# Tuning a minibinder against ribonuclease HII

A loop methionine of bacterial ribonuclease HII lies at the heart of this site, surrounded by hydrophobic side chains from a 63-residue minibinder. All structures and binding changes here come from computation, not from experiment.

Target sequence: MSQQFLFTASEPRIGELEELMRSRGHLHIIGVDEAGRGPLAGPVHAAAYWWSLEPGQEARWSGLNDSKKMRESQREALFDALCAEPARFELATSSAERIDAINILQATFEAMRSAVETLVRQRGQRPDLVVVDGNMIIPELDLPQQAIVKGDGRSLAIAAASVIAKVSRDRVMRQAEERWPGYGFSGHKGYGTAAHREAIATLGPTPLHRKSFKGVREHLEKSLE

Starting binder: MTEEEKAQKEMSRVLWELIPNAKKYSKEEFKKLVEEQKEKVKEKYPDFDFDVEFLIGELFPDE

Predicted complex (target, then binder):
């Protein structure tokens, strides 16, 4: 994969990218990730997190090293800690309607670009590198970039962005349960579980549903008006 | 800029020209276009790789 130029031949480990960037004298990295590309309903969320390679960050790094294994309550606590410094992050979203208009891939990268551009403007400085989870860099962004496959396991900056995107989206989907009860949004977060698909077939799609997606578009005659 | 960064930039630039009009192609036609660009990038950057199937799956998820 494209990561071989940045990493050793051994198994990748989280923090390896930050160690490499520090050895090159880079001090500022933006990590980028999204949540919600696969669901049948809800927006896609993109987060950008400004990671400074300064002394004194070890406690936060420790929590991110275990992010894939953490309970929901631990992830929420990490989210709160990361967002306690609002100048370090930005969040942007693309709605189900936007996803239907331009497709999920373009909508995701539009949100990523918005989050990065807003964060750079907010901080008033350019990062040394933007690292994006996945295999493509962000279009129309005049900054140094690298896409990192499985980046949330290789970069602390990406892992931080991953937590922010995930928790922020989960909160939106839990709130959606109140507005459209009966679909199970608080549990499945919009993903196409059997129960979710059954609810769409029985109750029809809501305005949160991605009408262009398989599993939703077959039931548009039942759409709630 | 590293060789990987240069390769990713070259690949991504062309892909982002193609993606907005992906619906004008069949899945197999679009996959062929992406594979052709991947090979052009590999001529300049031999260690470059790109997961074409992953991209195609995201653009044509029902096929």
């Amino acid at each position: 994969m494209s990561q071989q130029f940045l990493f050793t031949a051994s198994e990748p480990r989280i923090g390896e990218l930050e160690e490499l960037m520090r050895s090159r004298g880079h001090l500022h990295i933006i990590g980028v990730d999204e949540a919600g590309r696969g669901p049948l309903a809800g927006p896609v969320h993109a987060a950008a997190y400004w990671w400074s390679l300064e002394p004194g960050q070890e406690a936060r790094w420790s929590g991110l090293n275990d992010s894939k294994k953490m309970r929901e309550s631990q992830r929420e606590a990490l989210f709160d800690a990361l967002c306690a410094e609002p100048a370090r992050f930005e969040l942007a979203t693309s709605s189900a309607e936007r996803i239907d208009a331009i497709n999920i891939l373009q909508a995701t990268f539009e949100a990523m670009r918005s989050a990065v551009e807003t964060l750079v403007r907010q901080r008033g400085q350019r990062p040394d590198l933007v690292v994006v989870d996945g295999n493509m860099i962000i279009p129309e962004l005049d900054l140094p970039q690298q896409a990192i496959v499985k980046g949330d396991g290789r970069s602390l900056a990406i892992a931080a962005a991953s937590v922010i995107a995930k928790v922020s989206r989960d909160r939106v989907m839990r709130q959606a349960e109140e507005r459209w009860p009966g679909y199970g949004f608080s549990g499945h977060k919009g993903y196409g579980t059997a129960a979710h698909r059954e609810a769409i077939a029985t109750l029809g799609p809501t305005p949160l549903h991605r009408k262009s997606f398989k599993g939703v578009r077959e039931h548009l005659e039942k759409s709630l008006e | 800029m590293t060789e990987e960064e240069k390769a990713q930039k070259e690949m991504s630039r062309v892909l982002w020209e193609l993606i907005p009009n992906a619906k004008k192609y069949s899945k197999e036609e679009f996959k062929k276009l992406v594979e052709e660009q991947k090979e052009k990038v590999k001529e300049k950057y031999p260690d470059f790789d790109f997961d074409v199937e992953f991209l195609i799956g995201e653009l044509f998820p029902d096929e």

Each trial alters the template, meaning the best design so far. Residues belong to the binder unless marked as the target's.

## Trial 1: Leucine in place of Phe50, tyrosine in place of Phe54

Loop residue Phe50 rests against target Asn135 and Met136, while Phe54, in helix 3, grazes that asparagine. How does changing both fare?

Prediction: The design ranks far worse. Leu50 no longer reaches target Met136, and Tyr54 adds no contact. Lost packing may be responsible, though the substitutions are not separated here.

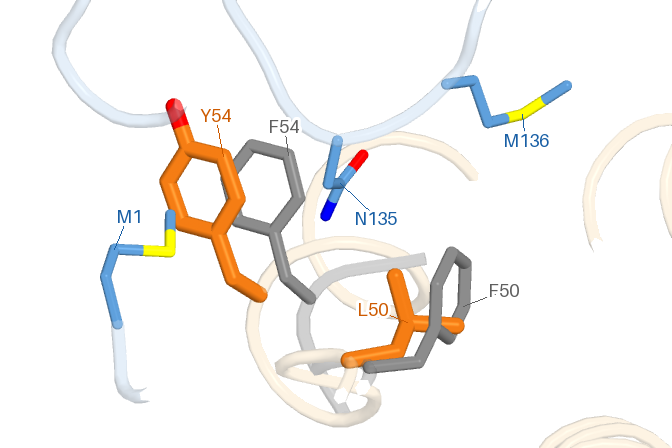
Leucine and tyrosine in place of Phe50 and Phe54, with old side chains gray, new ones orange, and target Met1, Asn135 and Met136 blue. These views use one predicted model apiece and draw its polar contacts as dashes; the text follows the consensus of the predictions, so the two can differ.

## Trial 2: Aspartate in place of Glu3, leucine in place of Phe54

Glu3, in helix 1, has no lasting target contact, and Phe54 only brushes target Asn135. What do smaller side chains do?

Prediction: They are predicted to improve binding, and this design becomes the template. Neither gains a contact, and Lys9 and Ser12 lose interactions with target Ile137, so the contacts leave the improvement unexplained.

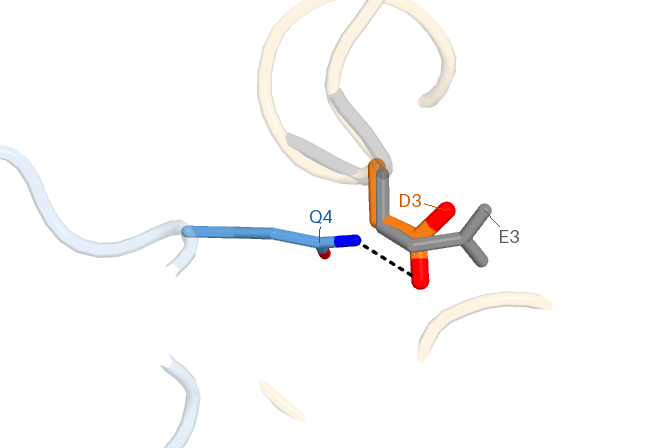
Aspartate in place of Glu3, shown with target Gln4.

## Trial 3: Glutamate in place of Asp3, tyrosine in place of Phe50

Asp3 has no steady partner, while Phe50 meets target Asn135 and Met136. What follows from restoring glutamate and giving the ring a hydroxyl?

Prediction: This pair ranks worse. Tyr50 hydrogen-bonds to target Asn135 but leaves the neighbouring methionine. The polar bonds may not repay the lost packing, although Glu3 could also contribute.

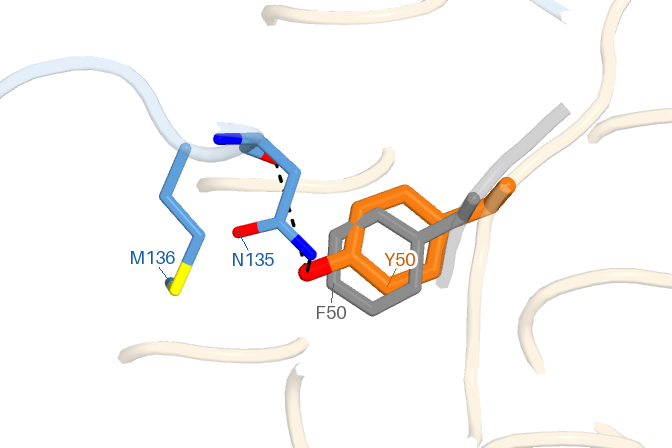
Tyrosine in place of Phe50, with target Asn135 and Met136.

## Trial 4: Histidine in place of Glu5

Glu5, in helix 1, lies against target Gln146. How does histidine compare?

Prediction: It is predicted to weaken binding. His5 shifts to target Pro144 and Gln145, hydrogen-bonding to the latter's backbone. The original contact is perhaps worth more than these replacements.

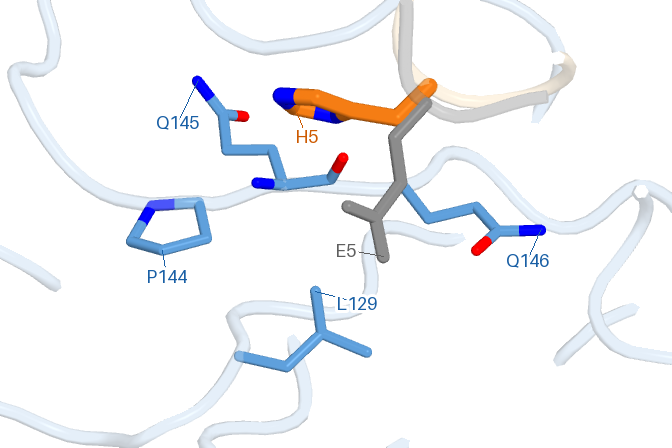
Histidine in place of Glu5, with target Leu129, Pro144, Gln145 and Gln146.

## Trial 5: Histidine in place of Glu5, alanine in place of Leu59

Glu5 touches target Gln146, and Leu59, in helix 3, leans on target Leu105. What happens when both change?

Prediction: The result ranks far worse. His5 shifts as before, and Ala59 loses touch with the target. Since histidine alone costs less, the missing hydrophobic contact probably deepens the loss.

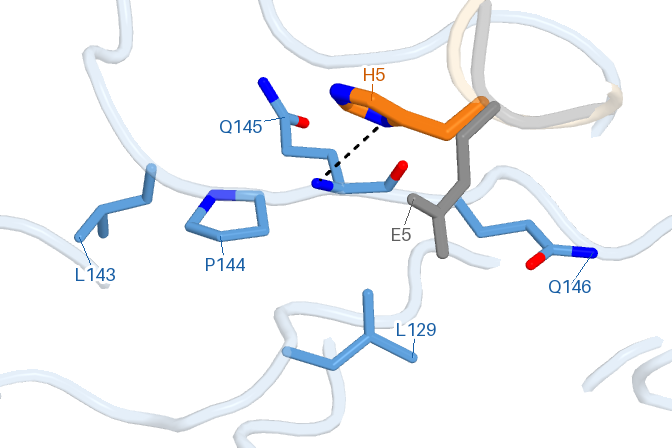
Histidine in place of Glu5, with target Leu129 and Leu143 through Gln146.

## Trial 6: Leucine in place of Phe50

Phe50 sits against target Asn135 and Met136. What does leucine do on its own?

Prediction: It is predicted to impair binding severely. Leu50 keeps only the asparagine contact, suggesting that a branched chain fills this spot less well than a flat ring. This substitution could account for trial 1.

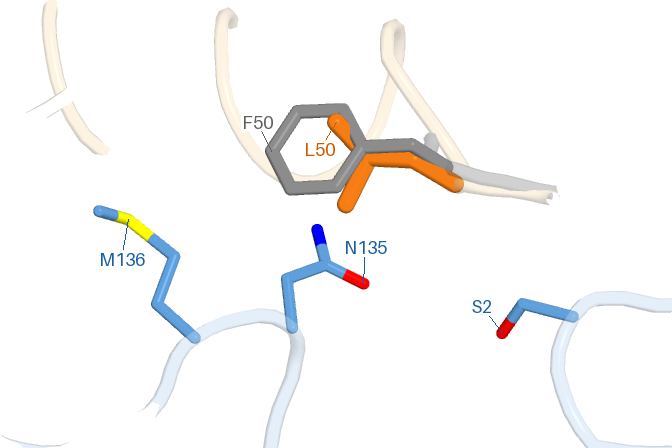
Leucine in place of Phe50, with target Ser2, Asn135 and Met136.

## Trial 7: Glutamine in place of Ile19, tyrosine in place of Phe50

Ile19, in helix 1, nestles among target Leu105, Gln106 and Met136, and Phe50 meets target Asn135 and Met136. How is added polarity received?

Prediction: The design ranks far worse, with a pose too uncertain for contacts to be read. Glutamine may suit the hydrophobic patch poorly, but its effect is not isolated.

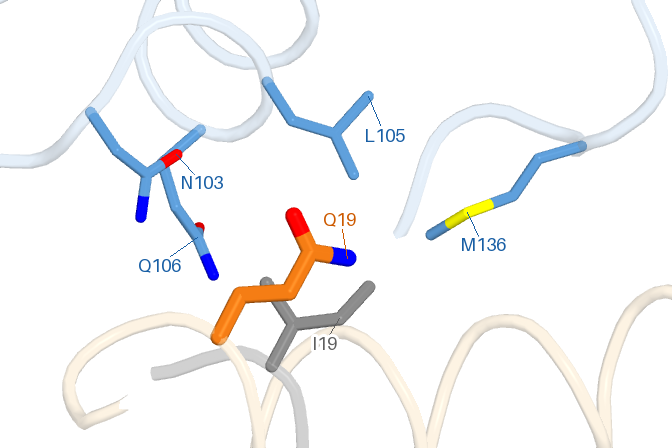
Glutamine in place of Ile19, with target Asn103, Leu105, Gln106 and Met136.

## Trial 8: Valine in place of Pro20

Pro20, in helix 1, touches target Gln106. What does valine change?

Prediction: Valine is predicted to strengthen binding and joins the template. It keeps that contact, while Trp16 trades a hydrogen bond to the backbone of target Ile137 for one to target Glu140. The Ile19 backbone now bonds to target Asn103, though Ile19 leaves target Gln106 and Phe50 leaves target Met136. Proline lacks the backbone hydrogen that helices use, so removing it plausibly lets this helix settle better.

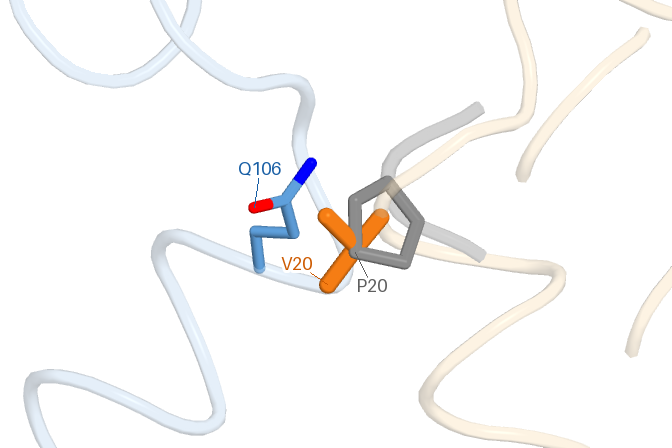
Valine in place of Pro20, with target Gln106.

## Trial 9: Asparagine in place of Glu58

Glu58, in helix 3, forms a salt bridge with target Arg37 and touches target Leu105. How does a shorter, neutral residue fare?

Prediction: It ranks far worse. The binder adopts a different pose, with Asn58 against target Phe213 and Lys214, which suggests that the salt bridge helps position it.

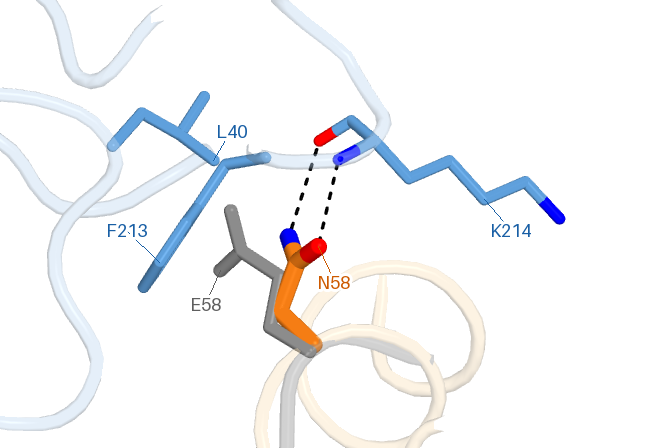
Asparagine in place of Glu58, with target Leu40, Phe213 and Lys214, the old binder overlaid on the new pose.

## Trial 10: Valine in place of Ile19, asparagine in place of Glu58

The Ile19 side chain contacts target Leu105 and Met136, and Glu58 pairs with target Arg37. What comes of shortening both?

Prediction: Together they are predicted to weaken binding greatly. The pose changes again, bringing Val19 to target Arg37 and Asn58 to target Phe213 and Lys214. Asparagine alone could explain this.

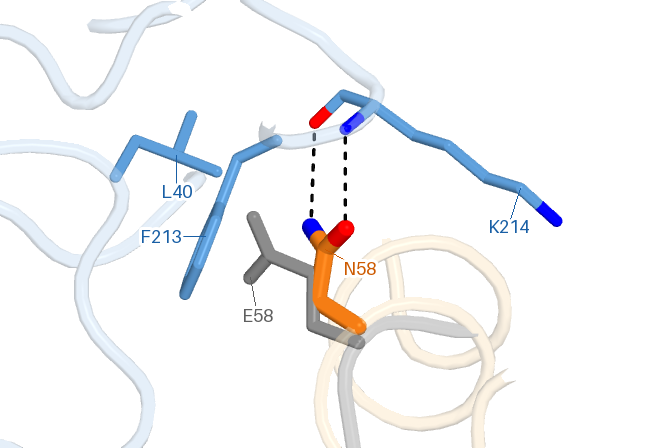
Asparagine in place of Glu58, with target Leu40, Phe213 and Lys214, the old binder superimposed on the new pose.

## Trial 11: Asparagine in place of Glu58, alanine in place of Pro61

Glu58 bridges to target Arg37, while loop residue Pro61 has no steady partner. How does this combination compare?

Prediction: It ranks far worse. Ala61 gains no contact and Asn58 again meets target Phe213 and Lys214 in an altered pose, so removing this proline apparently offers no rescue.

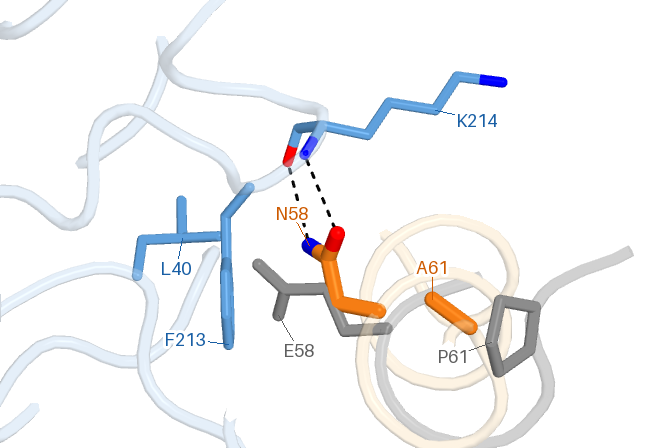
Asparagine and alanine in place of Glu58 and Pro61, with target Leu40, Phe213 and Lys214, the old binder overlaid on the new pose.

## Trial 12: Glutamine in place of Glu5, glycine in place of Asp62

Glu5 touches target Gln146, and loop residue Asp62 has no stable contact in this template. Do their charges matter?

Prediction: The design ranks about the same, and the template stays. Gln5 keeps the contact, and the Gly62 backbone hydrogen-bonds to target Lys214. Both charges seem dispensable, unless opposing effects cancel.

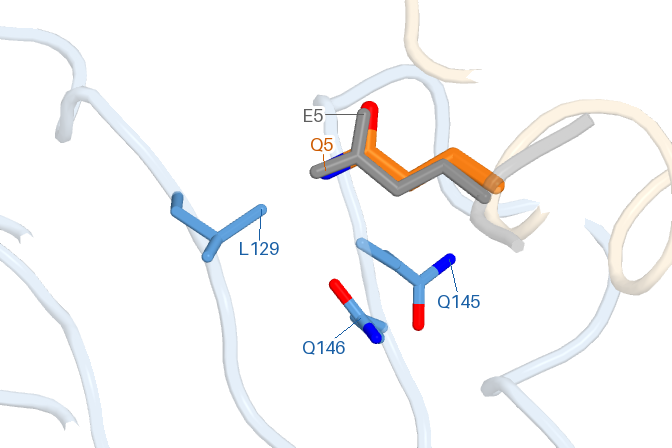
Glutamine in place of Glu5, with target Leu129, Gln145 and Gln146.

## Trial 13: Proline in place of Val20, lysine in place of Glu58

Val20 meets target Gln106, and Glu58 pairs with target Arg37. What if proline returns and the charge reverses?

Prediction: The pair is predicted to impair binding sharply. Pro20 retains the contact, but Lys58 puts positive charge beside target Arg37. Repulsion probably compounds the loss of valine's benefit.

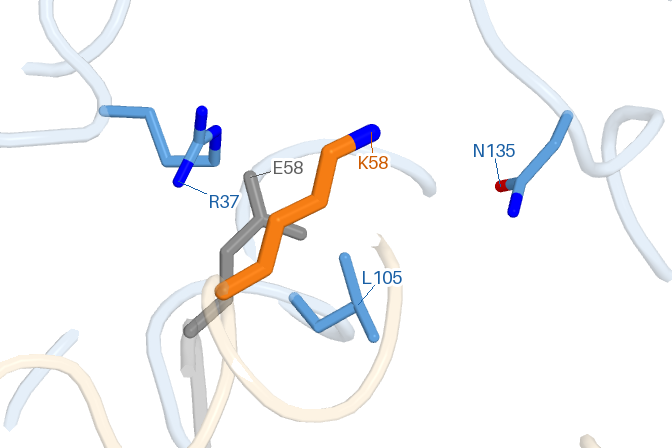
Lysine in place of Glu58, with target Arg37, Leu105 and Asn135.

## Trial 14: Glutamine in place of Glu5, asparagine in place of Glu58

These glutamates meet target Gln146 and Arg37, respectively. How do amides serve instead?

Prediction: They rank far worse. In a changed pose, Gln5 skims target Gly187 and Asn58 lies against target Phe213 and Lys214. As in trial 9, the missing salt bridge is the likely cause.

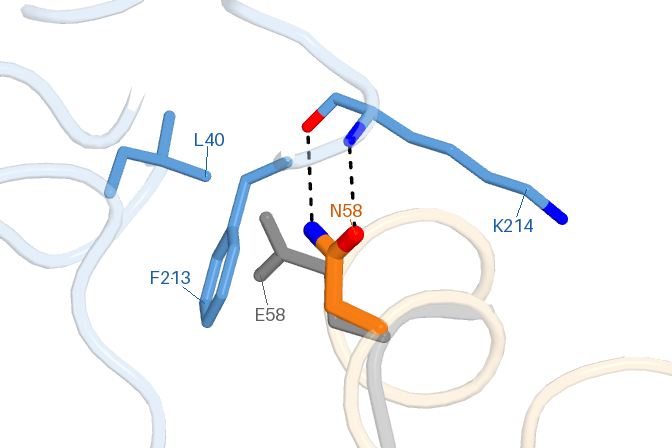
Asparagine in place of Glu58, with target Leu40, Phe213 and Lys214, the old binder aligned to the new pose.

## Trial 15: Valine in place of Ile19, glycine in place of Asp62

Ile19 spans target Leu105 and Met136, while Asp62 lacks a steady partner. What does trimming them do?

Prediction: It is predicted to weaken binding. Val19 loses target Met136, and the Gly62 backbone bonds to target Lys214. Glycine appears tolerated in trial 12, which points to valine's shorter reach.

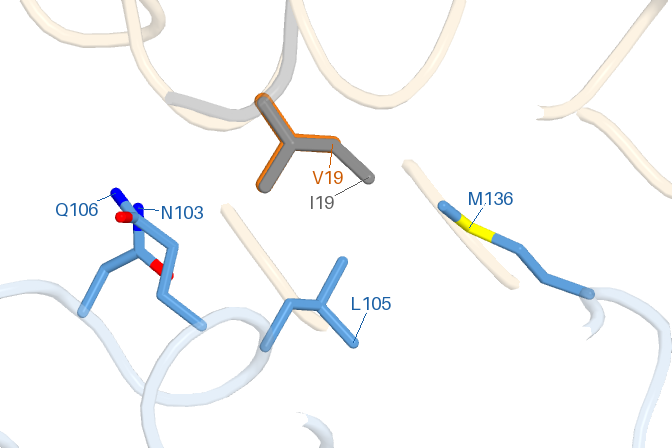
Valine in place of Ile19, with target Asn103, Leu105, Gln106 and Met136.

## Trial 16: Tyrosine in place of both Trp16 and Phe50

Trp16, in helix 1, covers target Gln106, Phe109, Met136, Pro139 and Glu140, and Phe50 touches target Asn135. How do tyrosines compare?

Prediction: The design ranks worse. Tyr16 loses target Gln106 and Phe109 and the hydrogen bond to target Glu140, while Tyr50 keeps its contact. The smaller ring at position 16 may be responsible, but neither substitution is isolated.

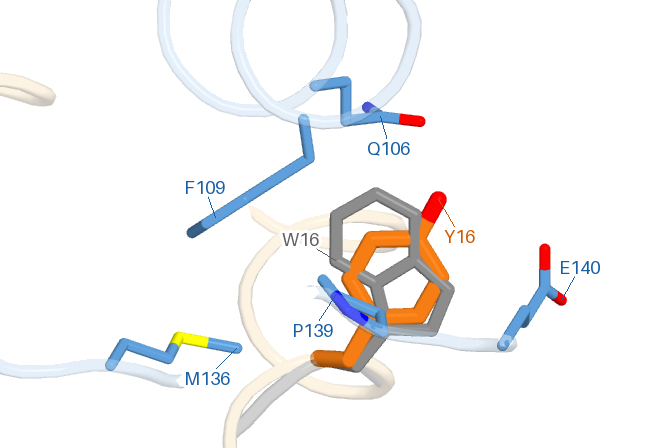
Tyrosine in place of Trp16, with target Gln106, Phe109, Met136, Pro139 and Glu140.

## What the target wants

The best design comes from trial 8. It carries Asp3, Val20 and Leu54, and ranks far better than the start.

Final sequence: MTDEEKAQKEMSRVLWELIVNAKKYSKEEFKKLVEEQKEKVKEKYPDFDFDVELLIGELFPDE

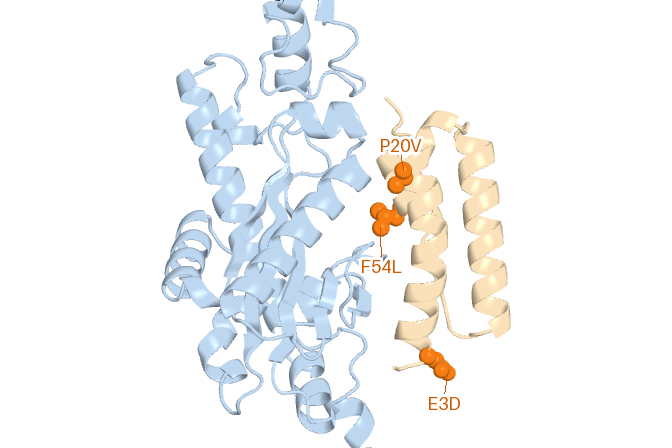
The final complex, with the target pale blue, the binder pale orange and the substituted side chains as orange spheres.

The predictions favor substantial hydrophobic side chains around target Leu105, Phe109 and Met136, namely Trp16, Ile19 and Leu59, with Phe50 beside target Asn135. They also favor glutamate at position 58 facing target Arg37, valine over proline at 20, and glutamate or glutamine at 5.

They disfavor asparagine or lysine at 58, leucine at 50 and histidine at 5. Evidence from paired substitutions also argues against tyrosine at 50, glutamine at 19, and smaller side chains at 16, 19 or 59.